Side-chain changes in a nanobody designed against PilM

The target was the pilus assembly protein PilM from an Acidobacteriota bacterium, possibly a single domain of it. The site lay across a helix and neighbouring strands, where hydrophobic residues were bordered by charged ones.

Target sequence: MSEPASPPMGRLDAVDVGSKKLTVQTEFFSRPTWRIETKIYLGGALKKVYTEDLAATPEPELQRRVDSFHQEKMDEIVSGLRRLSQ

Starting nanobody: EVQLVESGGGLVQPGRSLTLSCAASGFSDDPRVDGWYRQAPGKQRELVAAILFDLTKYADSVKGRFTISRDNAKNSIYLQMNSLRPEDTALYYCARILFRRGRVRTVWGQGTQVTVSS

This is the structural model for those sequences.
Amino acid sequence: MSEPASPPMGRLDAVDVGSKKLTVQTEFFSRPTWRIETKIYLGGALKKVYTEDLAATPEPELQRRVDSFHQEKMDEIVSGLRRLSQ
Amino acid sequence: EVQLVESGGGLVQPGRSLTLSCAASGFSDDPRVDGWYRQAPGKQRELVAAILFDLTKYADSVKGRFTISRDNAKNSIYLQMNSLRPEDTALYYCARILFRRGRVRTVWGQGTQVTVSS
Repeated sequence: MSEPASPPMGRLDAVDVGSKKLTVQTEFFSRPTWRIETKIYLGGALKKVYTEDLAATPEPELQRRVDSFHQEKMDEIVSGLRRLSQ
Repeated sequence: EVQLVESGGGLVQPGRSLTLSCAASGFSDDPRVDGWYRQAPGKQRELVAAILFDLTKYADSVKGRFTISRDNAKNSIYLQMNSLRPEDTALYYCARILFRRGRVRTVWGQGTQVTVSS
């Protein structure tokens, strides 16, 4: 697929987990198809990649989809960390 | 859908070791906390160990003796139990807590019995 005229901006957030930092980085990719990748790092090491396909998504909705997917993963990860602390 | 099946329980003498295994069927790519819980007769179910990514937590009573691990390629969760004591006697359950869009879903196995007796 060709690159969109206005590619969405990514998101980056971090959560402290004891002495380590858990980082959630969400990026948009146009090739080979439009998609989101959210990468989870712990202590600088990649632990998981979550992907959402956007091939059927209208270009004006791309930024909303990136933001919502990022926030969904943030909320899920924070919930998991809370369960681990209890 | 996810189903969990525990194995590896049995009767062992104090001071011995056992490894519990939990085979998960069905796949979910959602974030998850996997854990082992135990319940002795007349007691409440208690957390033994939990894991999220490679972050771990243990009940104080098992720290230094038990180790949780998982093999994502085999969709399996393990509990290595060393230096077993009579008070570790319980029904051990594997659990998977799934987080999706503000919802929390816990899947439990049927349990495997561990009995530590001389």

All structures and binding outcomes were computed, and none was measured experimentally. Residues were numbered sequentially along each chain, without an antibody scheme. Each mutant was compared with the parent sequence, meaning the best design up to that point.

Valine in place of Leu52, with glycine in place of Leu55, ranked far worse. These CDR2 leucines had covered target Val17, Leu42, Gly80, Leu81 and Leu84. No reliable pose emerged, perhaps because the smaller residues left this hydrophobic patch unfilled.

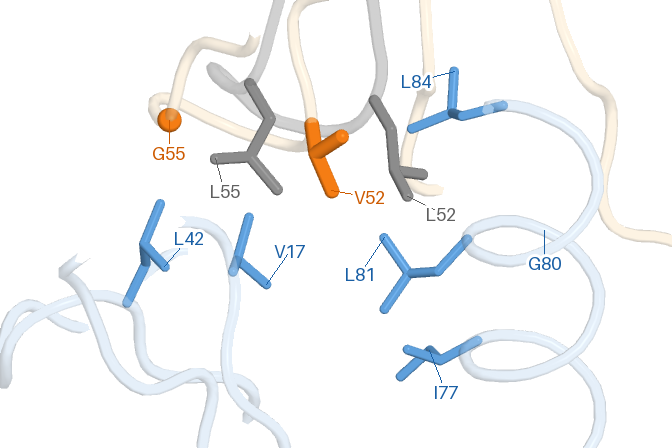
Valine in place of Leu52 and glycine in place of Leu55 near target Val17, Leu42 and Leu84, with old side chains gray, new ones orange and target residues blue. Throughout, dashed lines are the polar contacts of just the one model drawn; the description keeps to bonds found in a majority of the models.

Histidine in place of Val33, with glutamine in place of Lys57, was predicted to be very harmful. Val33 had rested on target Gly80, and Lys57 had hydrogen-bonded to the backbone of target Ser85 and Gln86. The mutant could not be placed confidently, and a ring may have crowded the helix.

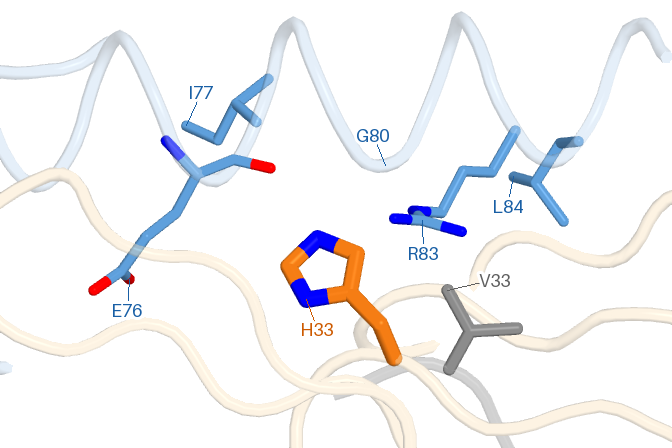
Histidine in place of Val33, near target Gly80 and Leu84.

With lysine in place of Pro31 and tyrosine in place of Ala50, predicted binding was much weaker. Pro31 had lain against target Tyr50 and Glu76, whereas Ala50 had only grazed Leu84. An uncertain pose left the cause unresolved.

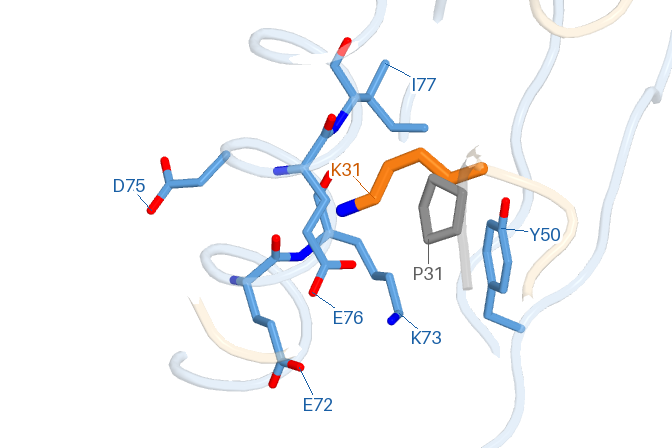
Lysine in place of Pro31, overlaid on the parent pose near target Tyr50 and Glu76.

Arginine in place of Asp29 and tryptophan in place of Leu52 had a strongly negative predicted effect. Asp29 had formed a salt bridge with target Lys48. No dependable complex resulted, but charge repulsion there and excess bulk against the helix were both plausible.

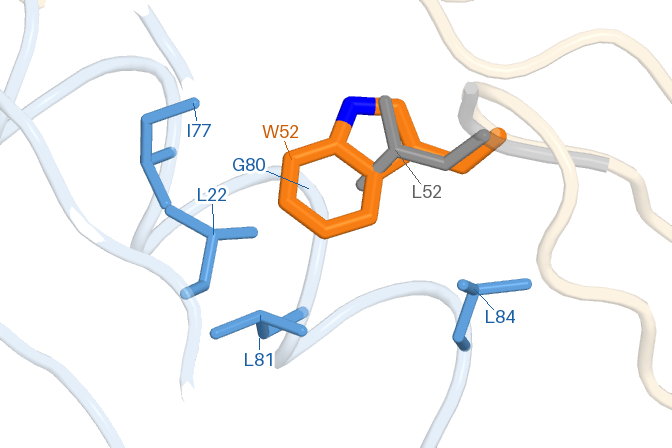
Tryptophan in place of Leu52, near target Gly80, Leu81 and Leu84.

Methionine in place of Phe53, with asparagine in place of Leu55, ranked worse. Methionine retained the ring's contacts with target Ile40, Lys47 and Ile77 but lost Leu22 and Lys48, while polar asparagine lost Val17 and Leu42. Reduced hydrophobic burial was the likely cost.

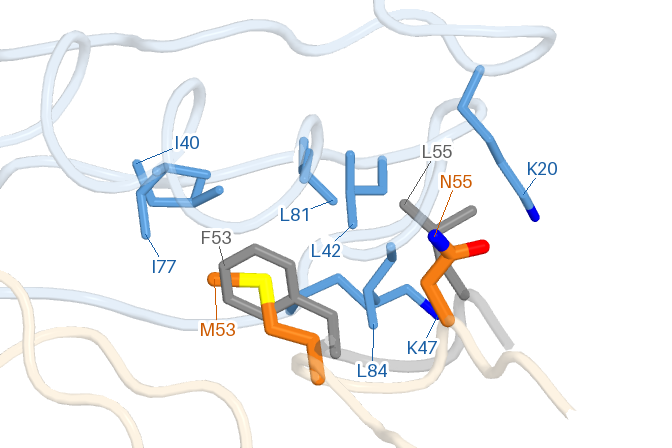
Methionine in place of Phe53 and asparagine in place of Leu55, near target Ile40, Leu42 and Leu84.

The mutant with histidine in place of Pro31 and tyrosine in place of Ile51 ranked far worse. Its pose was unreliable. Ile51 had hardly reached the target, so disturbed nanobody packing was one possibility, and loss of the rigid proline against target Tyr50 another.

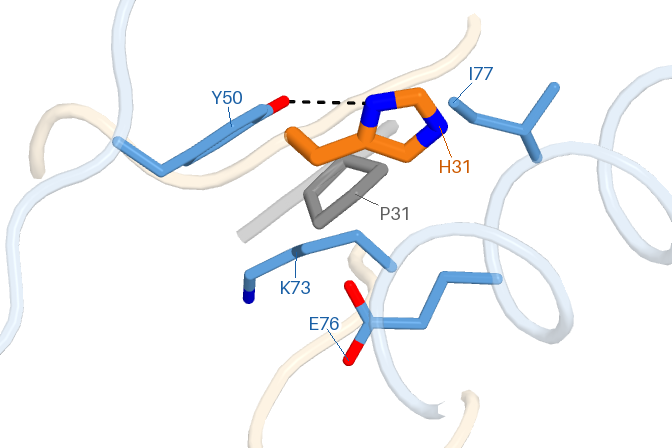
Histidine in place of Pro31, near target Tyr50 and Glu76.

Tryptophan in place of Phe53 and serine in place of Phe99 weakened predicted binding. The larger ring lost target Lys48 and Ile77. In CDR3, Phe99 had spanned target Glu76, Ser79, Gly80 and Arg83, but serine merely brushed this helix, suggesting poorer packing at both positions.

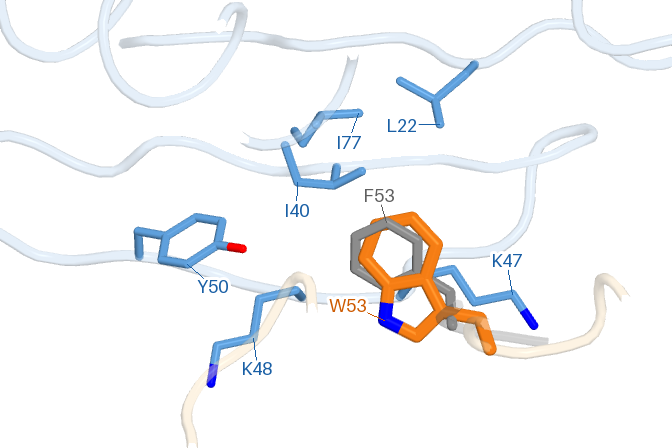
Tryptophan in place of Phe53, near target Leu22, Ile40 and Lys47.

Phenylalanine in place of Asp54, with tryptophan in place of Lys57, was predicted to be very harmful. The changes removed a salt bridge to target Lys47 and the lysine that bonded to the target backbone. No trustworthy pose showed where the rings went.

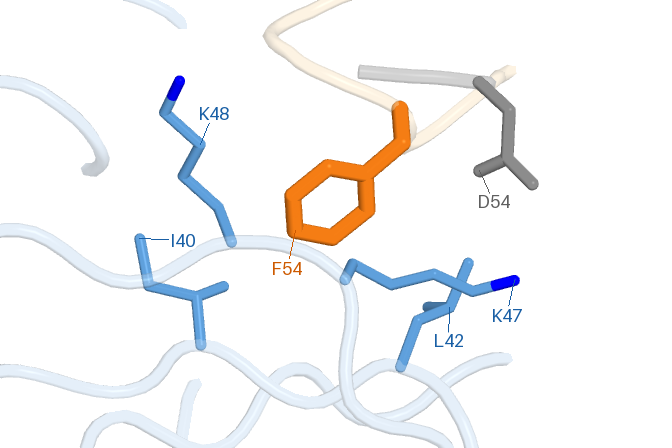
Phenylalanine in place of Asp54, near target Leu42 and Lys47.

Methionine in place of Leu52, with isoleucine in place of Leu55, ranked better, and both changes entered the parent sequence. Met52 still touched target Gly80, Leu81 and Leu84, and Ile55 still touched Val17, Leu42 and Leu84. These unchanged contacts did not explain the gain, although flexible methionine and β-branched isoleucine may have fitted more closely.

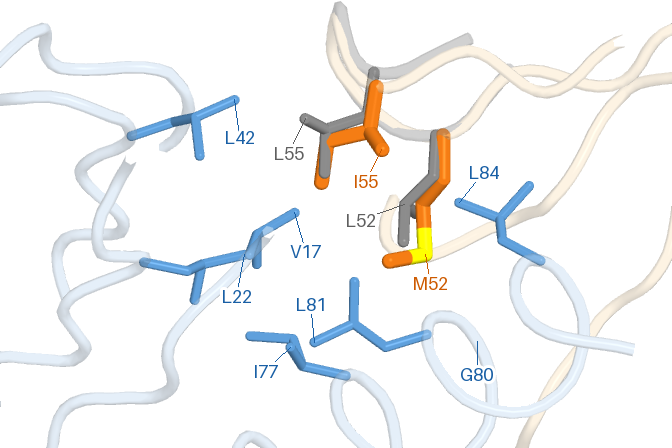
Methionine in place of Leu52 and isoleucine in place of Leu55, near target Val17, Leu81 and Leu84.

Valine in place of Phe99 and lysine in place of Arg101 were predicted to be harmless, with no clear gain, and were not retained. Valine kept only target Glu76. Lys101 now lay against target Glu72 and binder Val104 against target Arg83, which may have compensated.

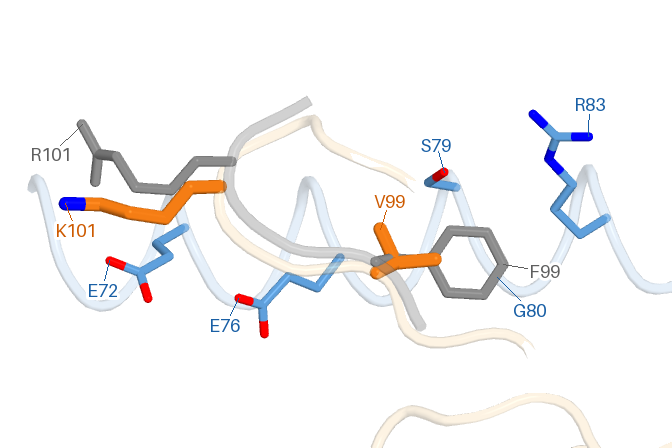
Valine in place of Phe99 and lysine in place of Arg101, near target Glu72, Glu76 and Arg83.

For threonine in place of Asp54 and tyrosine in place of Ile55, the predicted effect was strongly negative. The salt bridge to target Lys47 became a hydrogen bond, and tyrosine lost target Leu42. Its large ring may have suited the aliphatic patch poorly.

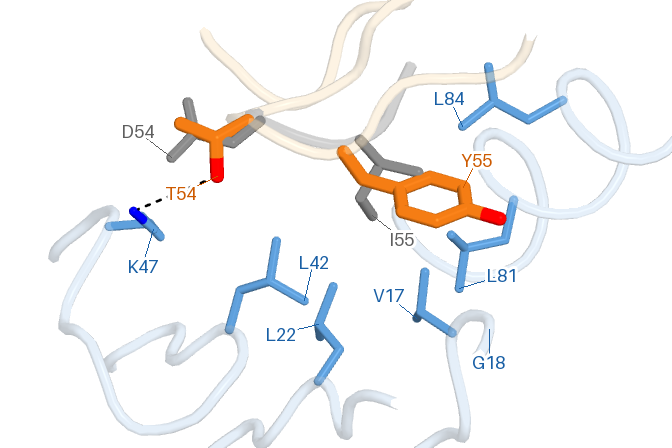
Threonine in place of Asp54 and tyrosine in place of Ile55, near target Val17, Leu42 and Lys47.

Phenylalanine in place of Ala50 and glycine in place of Asp54 were predicted to be helpful, and this mutant became the parent sequence. Phe50 settled against target Leu84, which alanine had scarcely reached. Glycine made no stable contact, so the bridge to target Lys47 was dispensable here. Binder Phe53 gained target Tyr50, and binder Asp30 paired with target Lys73 while approaching the like-charged Glu76. Added packing and a more flexible turn could both have contributed.

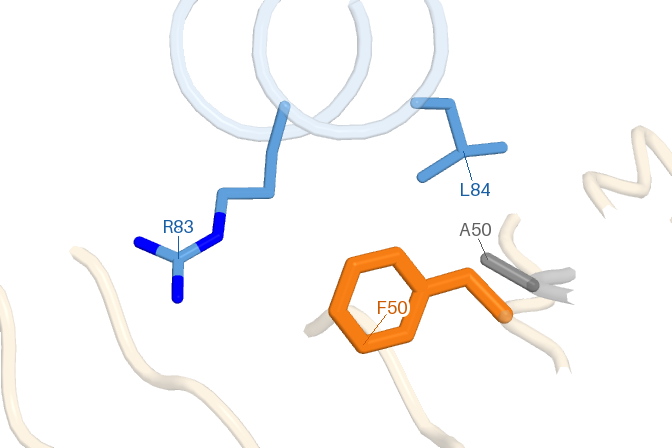
Phenylalanine in place of Ala50, near target Arg83 and Leu84.

With leucine in place of both Val33 and Ile55, predicted binding was weaker. The longer Leu33 exchanged target Gly80 for Arg83, and binder residues 50 and 55 both lost target Leu84, suggesting a looser seat on the helix.

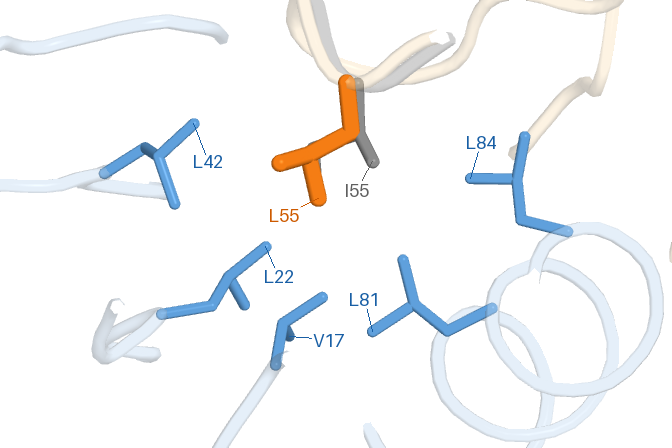
Leucine in place of Ile55, near target Val17, Leu42 and Leu84.

Isoleucine in place of Pro31, with leucine in place of Ile55, ranked worse. Ile31 kept proline's partners, but Leu55 again lost target Leu84, and binder Asp30 lost its salt bridge. The recurrence suggested a preference for Ile55 in this background, although no mutant isolated it.

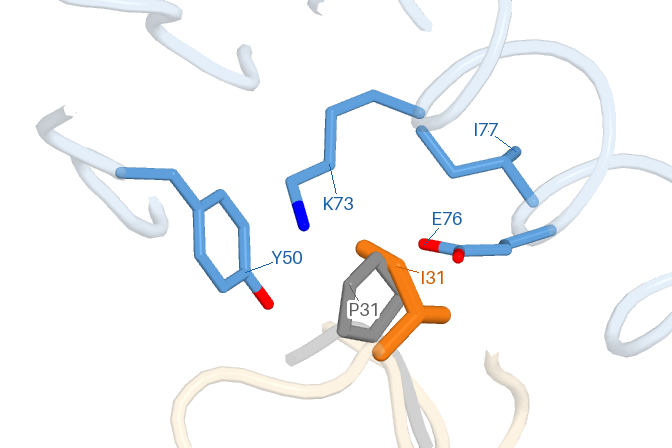
Isoleucine in place of Pro31, near target Tyr50, Lys73 and Ile77.

Methionine in place of Lys57 and arginine in place of Phe99 gave much weaker predicted binding. No convincing pose was found. Methionine could not donate lysine's hydrogen bond to the backbone of target Gln86, and arginine may have been repelled by target Arg83.

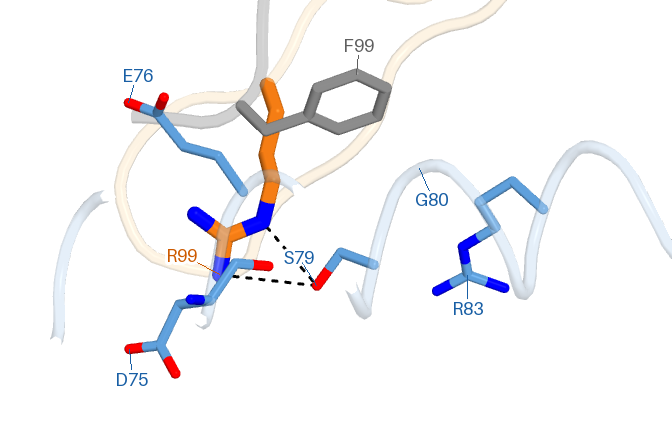
Arginine in place of Phe99, near target Glu76, Ser79 and Arg83.

Tyrosine in place of Phe53, with tryptophan in place of Ile55, ranked far worse. Tyrosine hydrogen-bonded to target Tyr50 but lost Lys47, while tryptophan traded target Leu84 for Leu81. Binder Asp30 and Pro31 also lost contacts, so the added bulk may have disturbed CDR1.

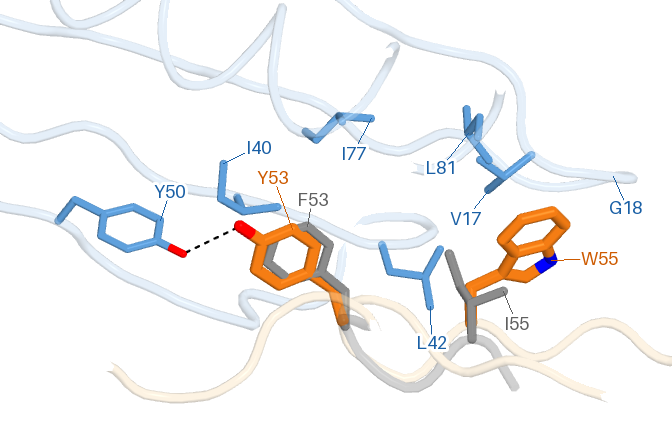
Tyrosine in place of Phe53 and tryptophan in place of Ile55, near target Val17, Tyr50 and Leu81.

Isoleucine in place of Pro31 and histidine in place of Phe99 were predicted to be very harmful. Ile31 again preserved its contacts, while histidine hydrogen-bonded to target Ser79 but left Gly80. Binder Val33 lost target Leu84 and the Asp30 salt bridge disappeared, losses that the new bond apparently did not offset.

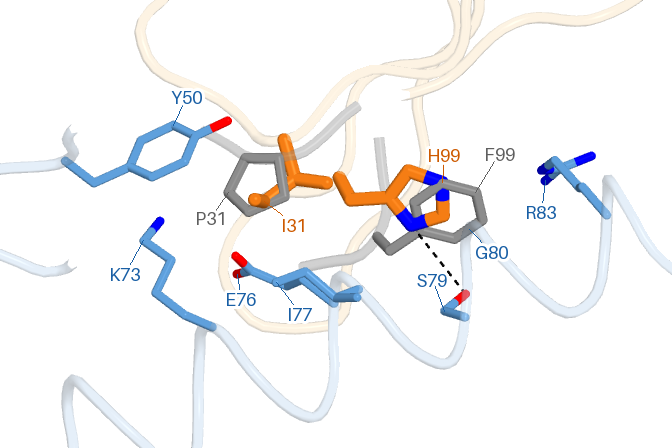
Isoleucine in place of Pro31 and histidine in place of Phe99, near target Tyr50, Glu76 and Ser79.

With aspartate in place of Pro31 and tryptophan in place of Phe99, the predicted effect was strongly negative. The nanobody shifted, and Asp31 left the helix to pair with target Lys48, which lost its bridge to binder Asp29. Tryptophan lost target Ser79. New contacts with target Val17 and Leu84 seemed insufficient compensation.

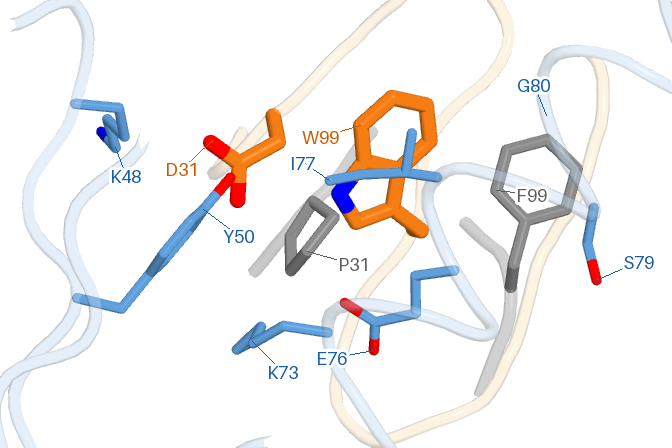
Aspartate in place of Pro31 and tryptophan in place of Phe99, near target Lys48, Tyr50 and Glu76.

The best design carried Phe50, Met52, Gly54 and Ile55. It ranked far better than the starting nanobody, and its interface was predicted with moderate confidence.

Final sequence: EVQLVESGGGLVQPGRSLTLSCAASGFSDDPRVDGWYRQAPGKQRELVAFIMFGITKYADSVKGRFTISRDNAKNSIYLQMNSLRPEDTALYYCARILFRRGRVRTVWGQGTQVTVSS

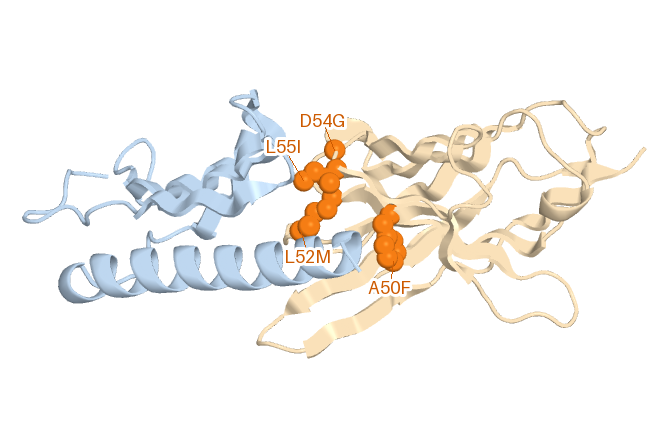
The final complex, with the target pale blue, the binder pale orange and side chains differing from the start as orange spheres.

Overall, the predictions favored closely fitted hydrophobic side chains in CDR2, although paired changes left individual contributions uncertain. Binder Phe50, Met52 and Ile55 converged on target Leu84, with Ile55 also covering Val17 and Leu42. Binder Phe53 spanned target Leu22, Ile40, Tyr50 and Ile77, and the adjacent position 54 needed no side chain. Around this core, the favored binder kept compact Pro31 and Val33 against the helix, acidic Asp29 and Asp30 opposite target Lys48 and Lys73, and Lys57 as a donor to the target backbone. Position 99 suited phenylalanine, with valine tolerated alongside Lys101. The predictions disfavored mutants with tiny, polar or aromatic residues at 55, valine or tryptophan at 52, polar residues or tryptophan at 99, a positive charge at 29, or any tested replacement of Pro31, Val33, Phe53 or Lys57.